# Fitting a nanobody to a bacterial DUF4387 protein

A phenylalanine on a helix is the landmark of this site on a bacterial DUF4387 domain-containing protein. All three binding loops (CDRs) of the starting nanobody touch it.

Target sequence: MKKVYLKDIAKVLRSKNSGPFEMTLDIIFKNKEDYEKIKGLGIINEDLISRIYNIDREKIITFVYFDAANAIKITIPRLRPQGTVGETDMHAAQQHIPLMFVEVPWE

Starting nanobody: EVQLVESGGGLVQPGRSLTLSCAASGSTWSGYLMGWYRQAPGKQRELVAAIVNVGTVYADSVKGRFTISRDNAKNSIYLQMNSLRPEDTALYYCARAQVPLTPQAYWGQGTQVTVSS

That landmark is target Phe101. Numbering is sequential along each chain and follows no antibody scheme. Every gain, loss or tie described here is a computational estimate, as is every structure, and none is measured. Each step makes one or more swaps in the working design, the best variant so far.

## CDR1 and CDR3 around target Pro98

Step 1. Binder Leu101, in CDR3, rests against target Pro98, Phe101 and Val102. What does L101Y do?

Prediction: The swap is expected to hurt, so leucine stays. The variant has no reliable modelled placement from which to read contacts. This nonpolar patch plausibly suits leucine's shape better than a long, flat ring with a polar tip.

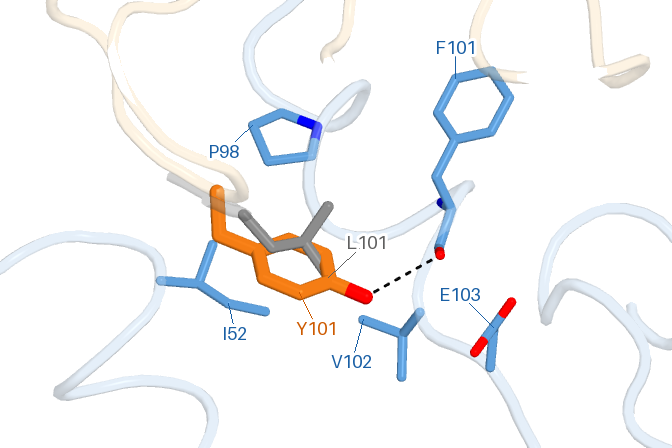
L101Y is shown with the old side chain in gray, the new one in orange, and target residues including Pro98, Phe101 and Val102 in blue. In every panel, a dashed line is a polar contact in that particular model; only those that persist from model to model count as bonds in the text.

Step 2. Binder Leu33, in CDR1, contacts target Ile97, Pro98 and Phe101. How does L33I fare?

Prediction: Computed binding goes down, and Leu33 remains. The binding geometry is uncertain. Isoleucine is the same size as leucine but branches nearer the backbone, which suggests that shape matters here as well as hydrophobicity.

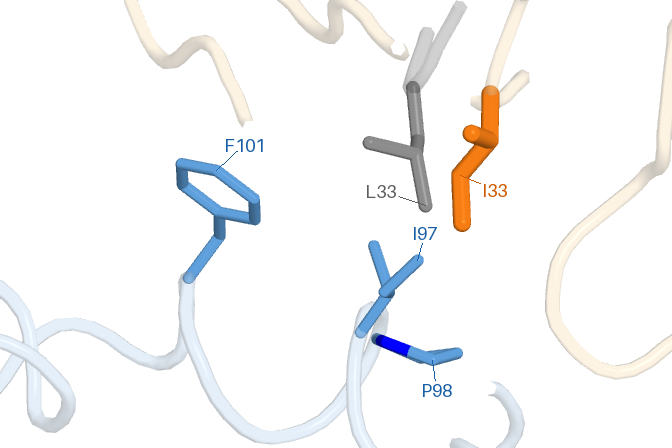
L33I is shown beside target Ile97, Pro98 and Phe101.

Step 3. Binder Thr102, in CDR3, leans on target Ile52. What follows when T102S removes its methyl group?

Prediction: The variant is predicted to bind better and becomes the working design. Serine only grazes target Ile52 and Pro98, so contacts do not explain the gain. An unbranched residue may let the loop settle more easily.

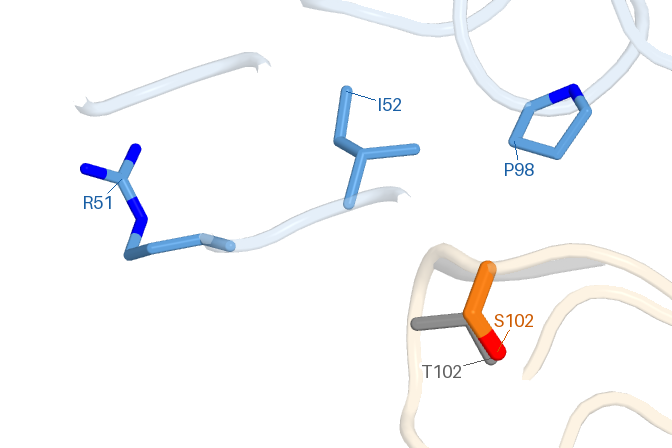
T102S appears with target Arg51, Ile52 and Pro98.

Step 4. Binder Leu101 lies on target Pro98, Phe101 and Val102. What happens with tryptophan, in L101W?

Prediction: Computed binding goes down sharply, and the swap is dropped. No dependable arrangement of the complex emerges. The double ring is probably a poor match for a space that accommodates leucine.

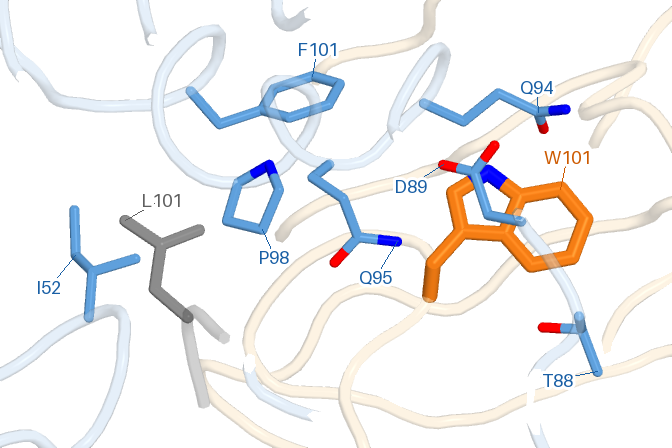
L101W, laid onto the earlier design's pose, is shown among target residues including Gln94, Gln95, Pro98 and Phe101.

Step 5. Binder Gln104, in CDR3, has no consistent contact with the target. Does Q104F make a difference?

Prediction: It is expected to help and is carried forward. The new ring lies against target Ile97. The likely benefit is that an unengaged polar side chain gives way to one that shields a hydrophobic helix residue from water.

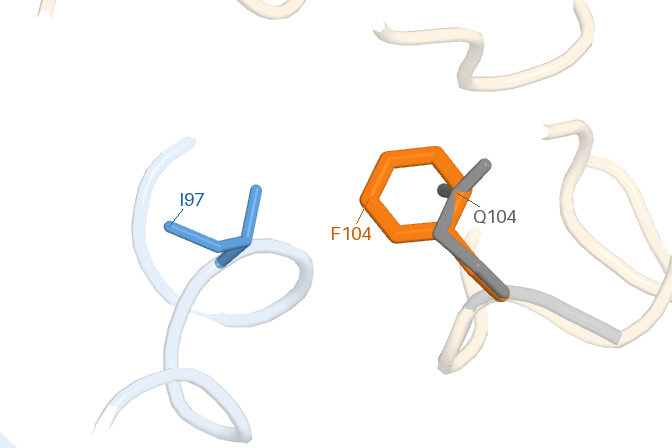
Q104F is shown next to target Ile97.

## CDR2 and CDR3 across the site

Step 6. Binder Val54, in CDR2, brushes target Tyr5, while binder Val99, in CDR3, has no regular partner. What comes of V54D+V99Y?

Prediction: The pair is superior by the score, and both swaps join the working design. Binder Asp54 hydrogen-bonds to target Tyr5. Binder Tyr99 hydrogen-bonds to the backbone of target Arg51, Ile52 and Asn54 and rests against the last two, while binder Pro103 loses contact with target Leu79. The added polar contacts may explain the gain, but neither swap can be credited alone.

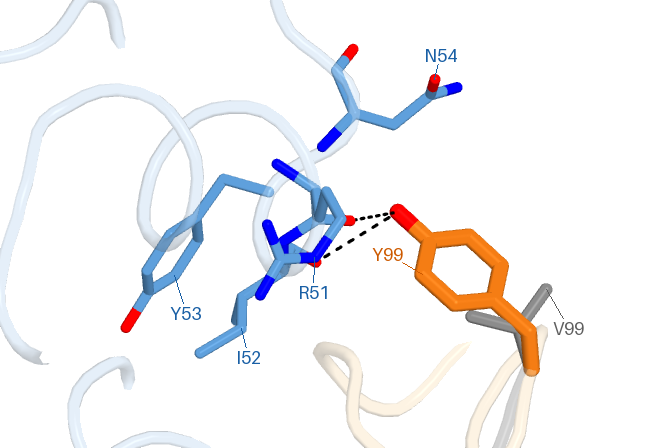
V99Y is shown with target Arg51, Ile52, Tyr53 and Asn54.

Step 7. Binder Val57, in CDR2, sits against target Met100 and Phe101, and binder Ser102 skims target Ile52 and Pro98. How does V57W+S102R compare?

Prediction: It is predicted to bind far worse, and neither swap is kept. Binder Trp57 meets target Ile97 and Met100 but gives up Phe101. Binder Arg102 hydrogen-bonds to the backbone of target Arg51 and Ile52 and touches Ile52 and Asn54. Elsewhere, binder Arg45 loses its backbone hydrogen bond with target Gln94. Either large side chain, or both, may shift the nanobody enough to outweigh the new contacts.

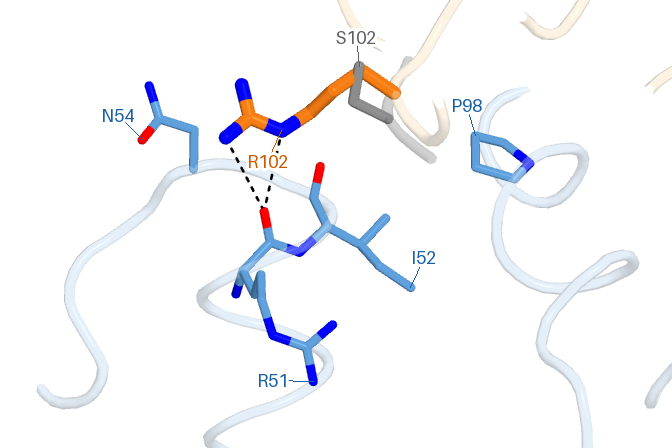
S102R appears with target Arg51, Ile52, Asn54 and Pro98.

Step 8. Binder Ala50, in CDR2, just reaches target Ile97 and Phe101. What is the effect of A50L?

Prediction: The variant is inferior by the score, so alanine stays. Leucine contacts both residues more fully, and binder Val57 reaches target Lys7. In the binder's framework, however, Gln44 leaves target Met90, and Arg45 and Leu47 lose their backbone hydrogen bonds with target Gln94. The extra bulk seems to lever the framework away.

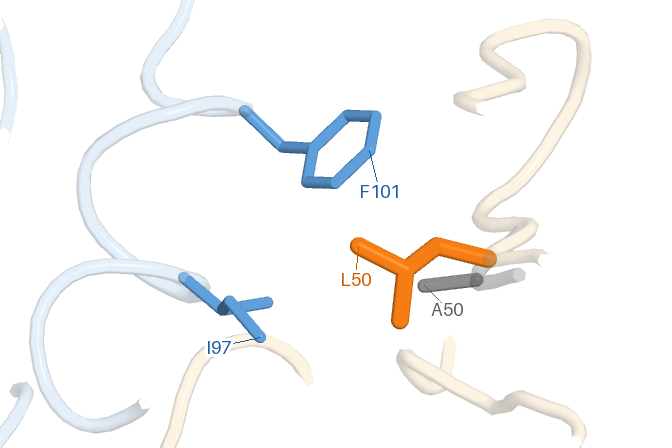
A50L is shown beside target Ile97 and Phe101.

Step 9. Binder Leu101 still spans target Pro98, Phe101 and Val102. What does proline do there, in L101P?

Prediction: The swap is expected to hurt greatly and is set aside. Proline touches target Ile52 in place of leucine's three partners, and binder Gln44 parts from target Met90. It probably lacks the reach to cover the patch and may also bend the loop. Together with the aromatic swaps, this points to a need for leucine's size and shape.

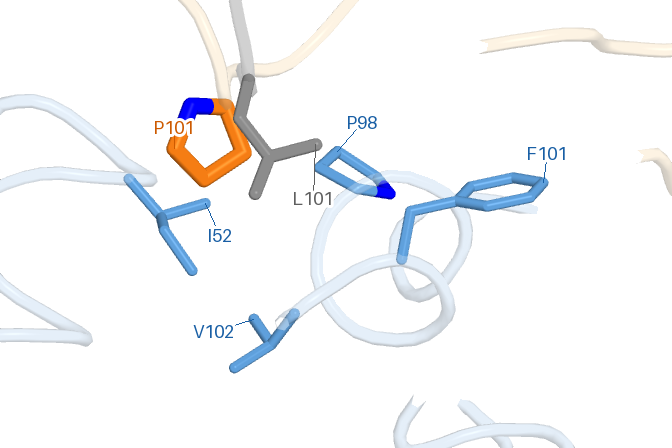
L101P appears with target Ile52, Pro98, Phe101 and Val102.

## CDR2 beside target Tyr5

Step 10. Binder Gly55 makes a backbone hydrogen bond with Tyr5, on a strand of the target. How does G55W fare?

Prediction: Computed binding goes down steeply, and glycine is retained. The variant cannot be placed on the target with confidence. Glycine may permit a close approach, or a backbone turn, that a bulky residue cannot match.

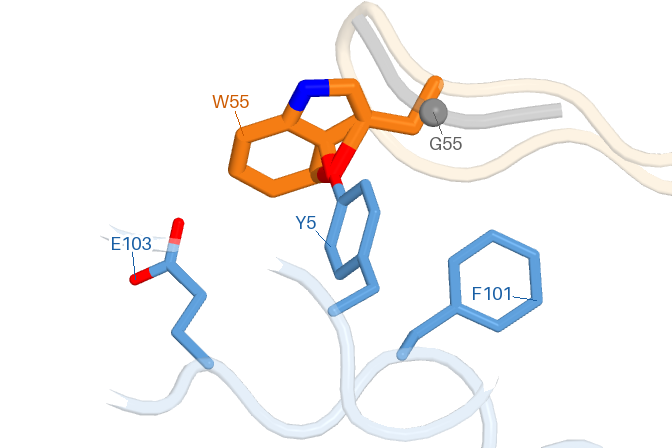
G55W is shown with target Tyr5, Phe101 and Glu103.

Step 11. What if the same binder glycine, hydrogen-bonded to target Tyr5, becomes isoleucine in G55I?

Prediction: This variant is predicted to bind worse and is not kept. Isoleucine lies against target Tyr5 and Phe101, while binder Ala50 gains contact with target Phe101 and binder Val57 with target Lys7. Yet binder Leu47, Asp54 and Thr56 lose their hydrogen bonds with target Gln94, Tyr5 and Lys7, respectively. A side chain here appears to displace the loop, at a cost that extra packing does not repay.

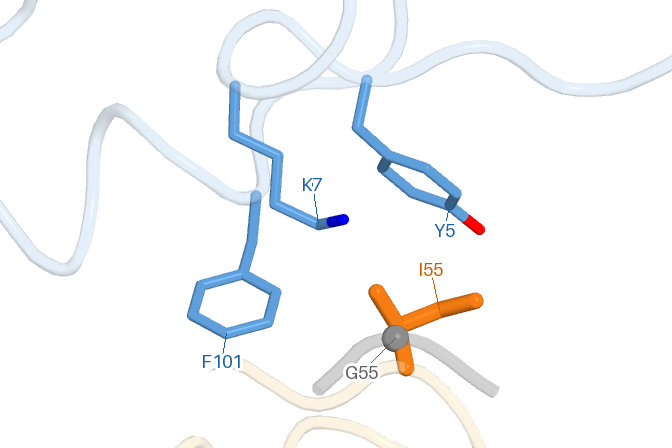
G55I appears beside target Tyr5, Lys7 and Phe101.

Step 12. Binder Val52 touches target Phe101. What does V52Y bring?

Prediction: Computed binding goes up, and the swap enters the working design. Tyrosine keeps the contact with target Phe101 and adds a backbone hydrogen bond with target Tyr5. Binder Ala50 also closes on target Phe101, and binder Pro103 regains target Leu79. Tyrosine probably suits this spot because it can both pack against an aromatic neighbour and form a polar link.

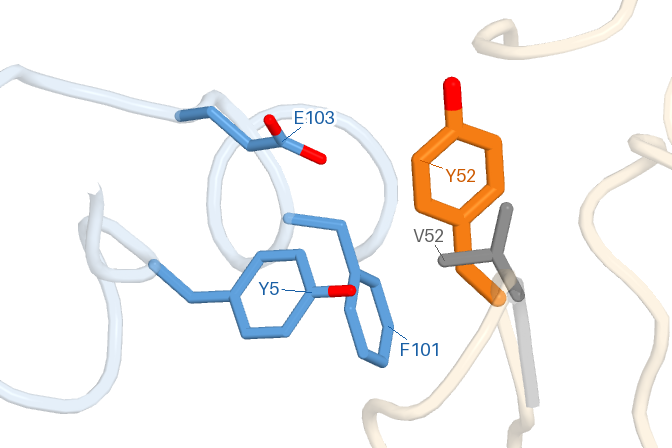
V52Y is shown with target Tyr5, Phe101 and Glu103.

## CDR3 along target Ile52 to Asn54

Step 13. Binder Pro103 nestles among target Ile52, Tyr53, Leu79 and Pro98. How does P103V compare?

Prediction: Computed binding is about unchanged, so proline stays. Valine contacts target Tyr53 and forms a backbone-to-backbone hydrogen bond with target Ile52. Binder Gln98 gains a hydrogen bond to target Asn54, and binder Ser102 settles against target Ile52. These additions may roughly offset the packing that proline supplies.

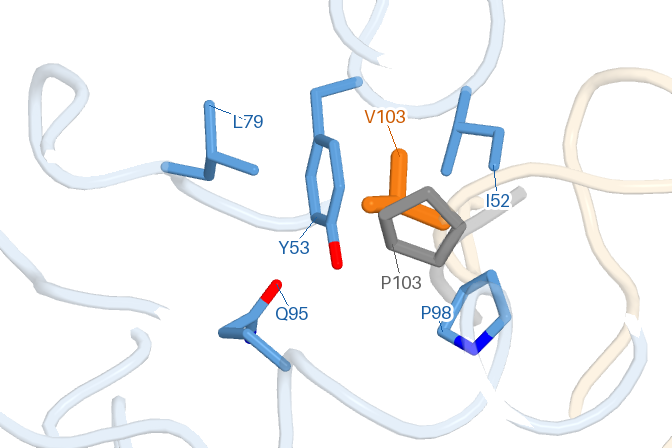
P103V appears among target Ile52, Tyr53, Leu79, Gln95 and Pro98.

Step 14. In the current working design, binder Tyr99 simply rests against target Asn54. What happens with Y99N?

Prediction: The two designs are about level by the score, and tyrosine remains. Asparagine makes no lasting contact with the target, which suggests that the ring's contact contributes little.

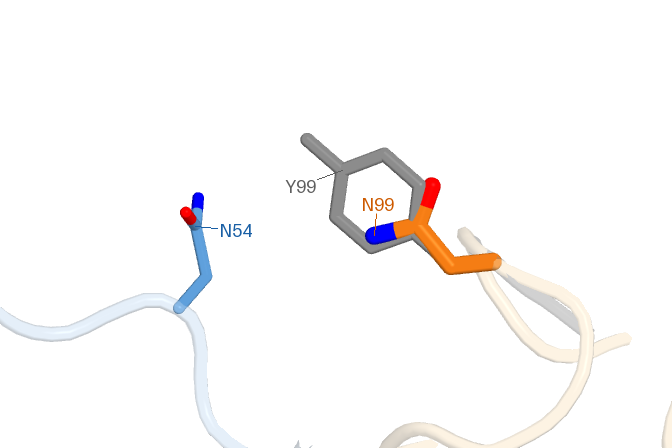
Y99N is shown with target Asn54.

Step 15. Binder Tyr99, lying against target Asn54, carries a hydroxyl group. What does removing it through Y99F do?

Prediction: The swap is expected to be roughly neutral and is not adopted. Phenylalanine keeps the contact with target Asn54, so the hydroxyl looks dispensable.

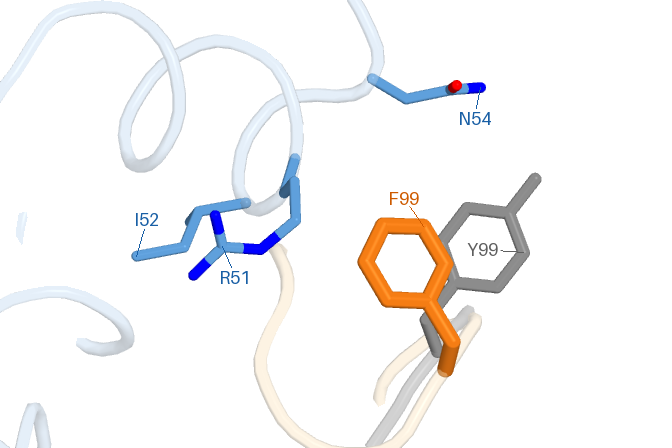
Y99F appears with target Arg51, Ile52 and Asn54.

Step 16. How does the binder fare when Y99L replaces the ring touching target Asn54 with an aliphatic side chain?

Prediction: It is predicted to bind about as well, and the working design stands. Leucine makes only glancing contact with target Arg51. Since polar, aromatic and aliphatic residues rank alike, this position probably carries little of the interface.

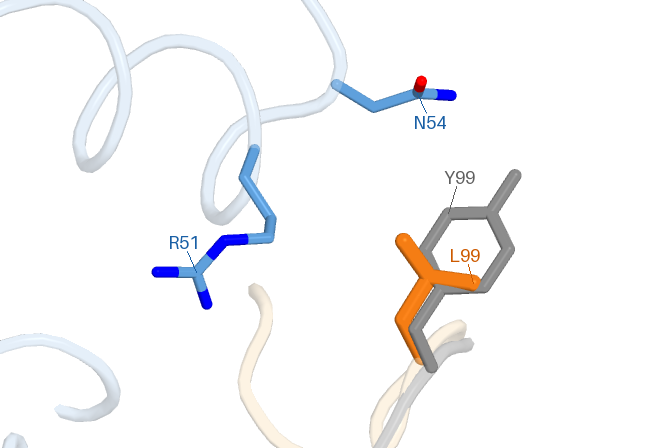
Y99L is shown with target Arg51 and Asn54.

## The whole interface

The best design of the series carries V52Y+V54D+V99Y+T102S+Q104F. It is predicted to bind far better than the start, and its interface is modelled with confidence.

Final nanobody: EVQLVESGGGLVQPGRSLTLSCAASGSTWSGYLMGWYRQAPGKQRELVAAIYNDGTVYADSVKGRFTISRDNAKNSIYLQMNSLRPEDTALYYCARAQYPLSPFAYWGQGTQVTVSS

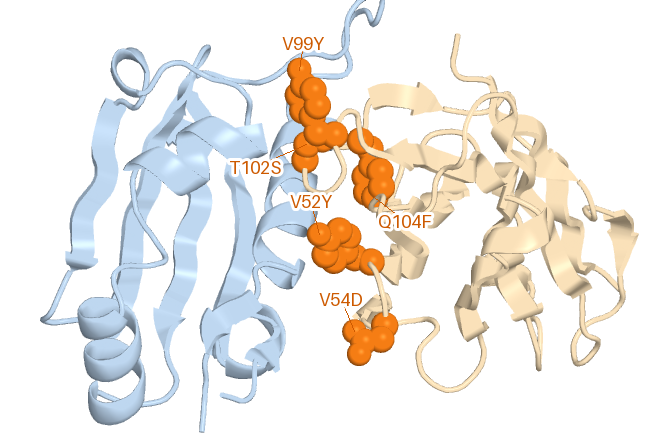
The final complex shows the target in pale blue and the binder in pale orange, with side chains that differ from the start as orange spheres.

The predictions favor well-fitted hydrophobic cover for target Ile97, Pro98, Met100 and Phe101. The binder supplies it through Leu33 and Leu101, joined by Leu47, Val57, Phe104 and Tyr52. Beside this core, they favor hydrogen bonds from binder Tyr52, Asp54 and Gly55 to target Tyr5, and from binder Thr56 to target Lys7, although the aspartate is never tested alone. The binder's framework adds contacts with target Met90 and Gln94.

Small residues are favored at binder positions 50, 55 and 102: alanine, glycine and serine, respectively. Position 103 accepts proline or valine, and position 99 tolerates varied side chains. The predictions argue against tyrosine, tryptophan or proline at binder position 101, isoleucine at 33, added bulk at 50 or 55, and tryptophan at 57 combined with arginine at 102. Overall, they favor a larger side chain only where it adds contact while leaving the rest of the interface in place.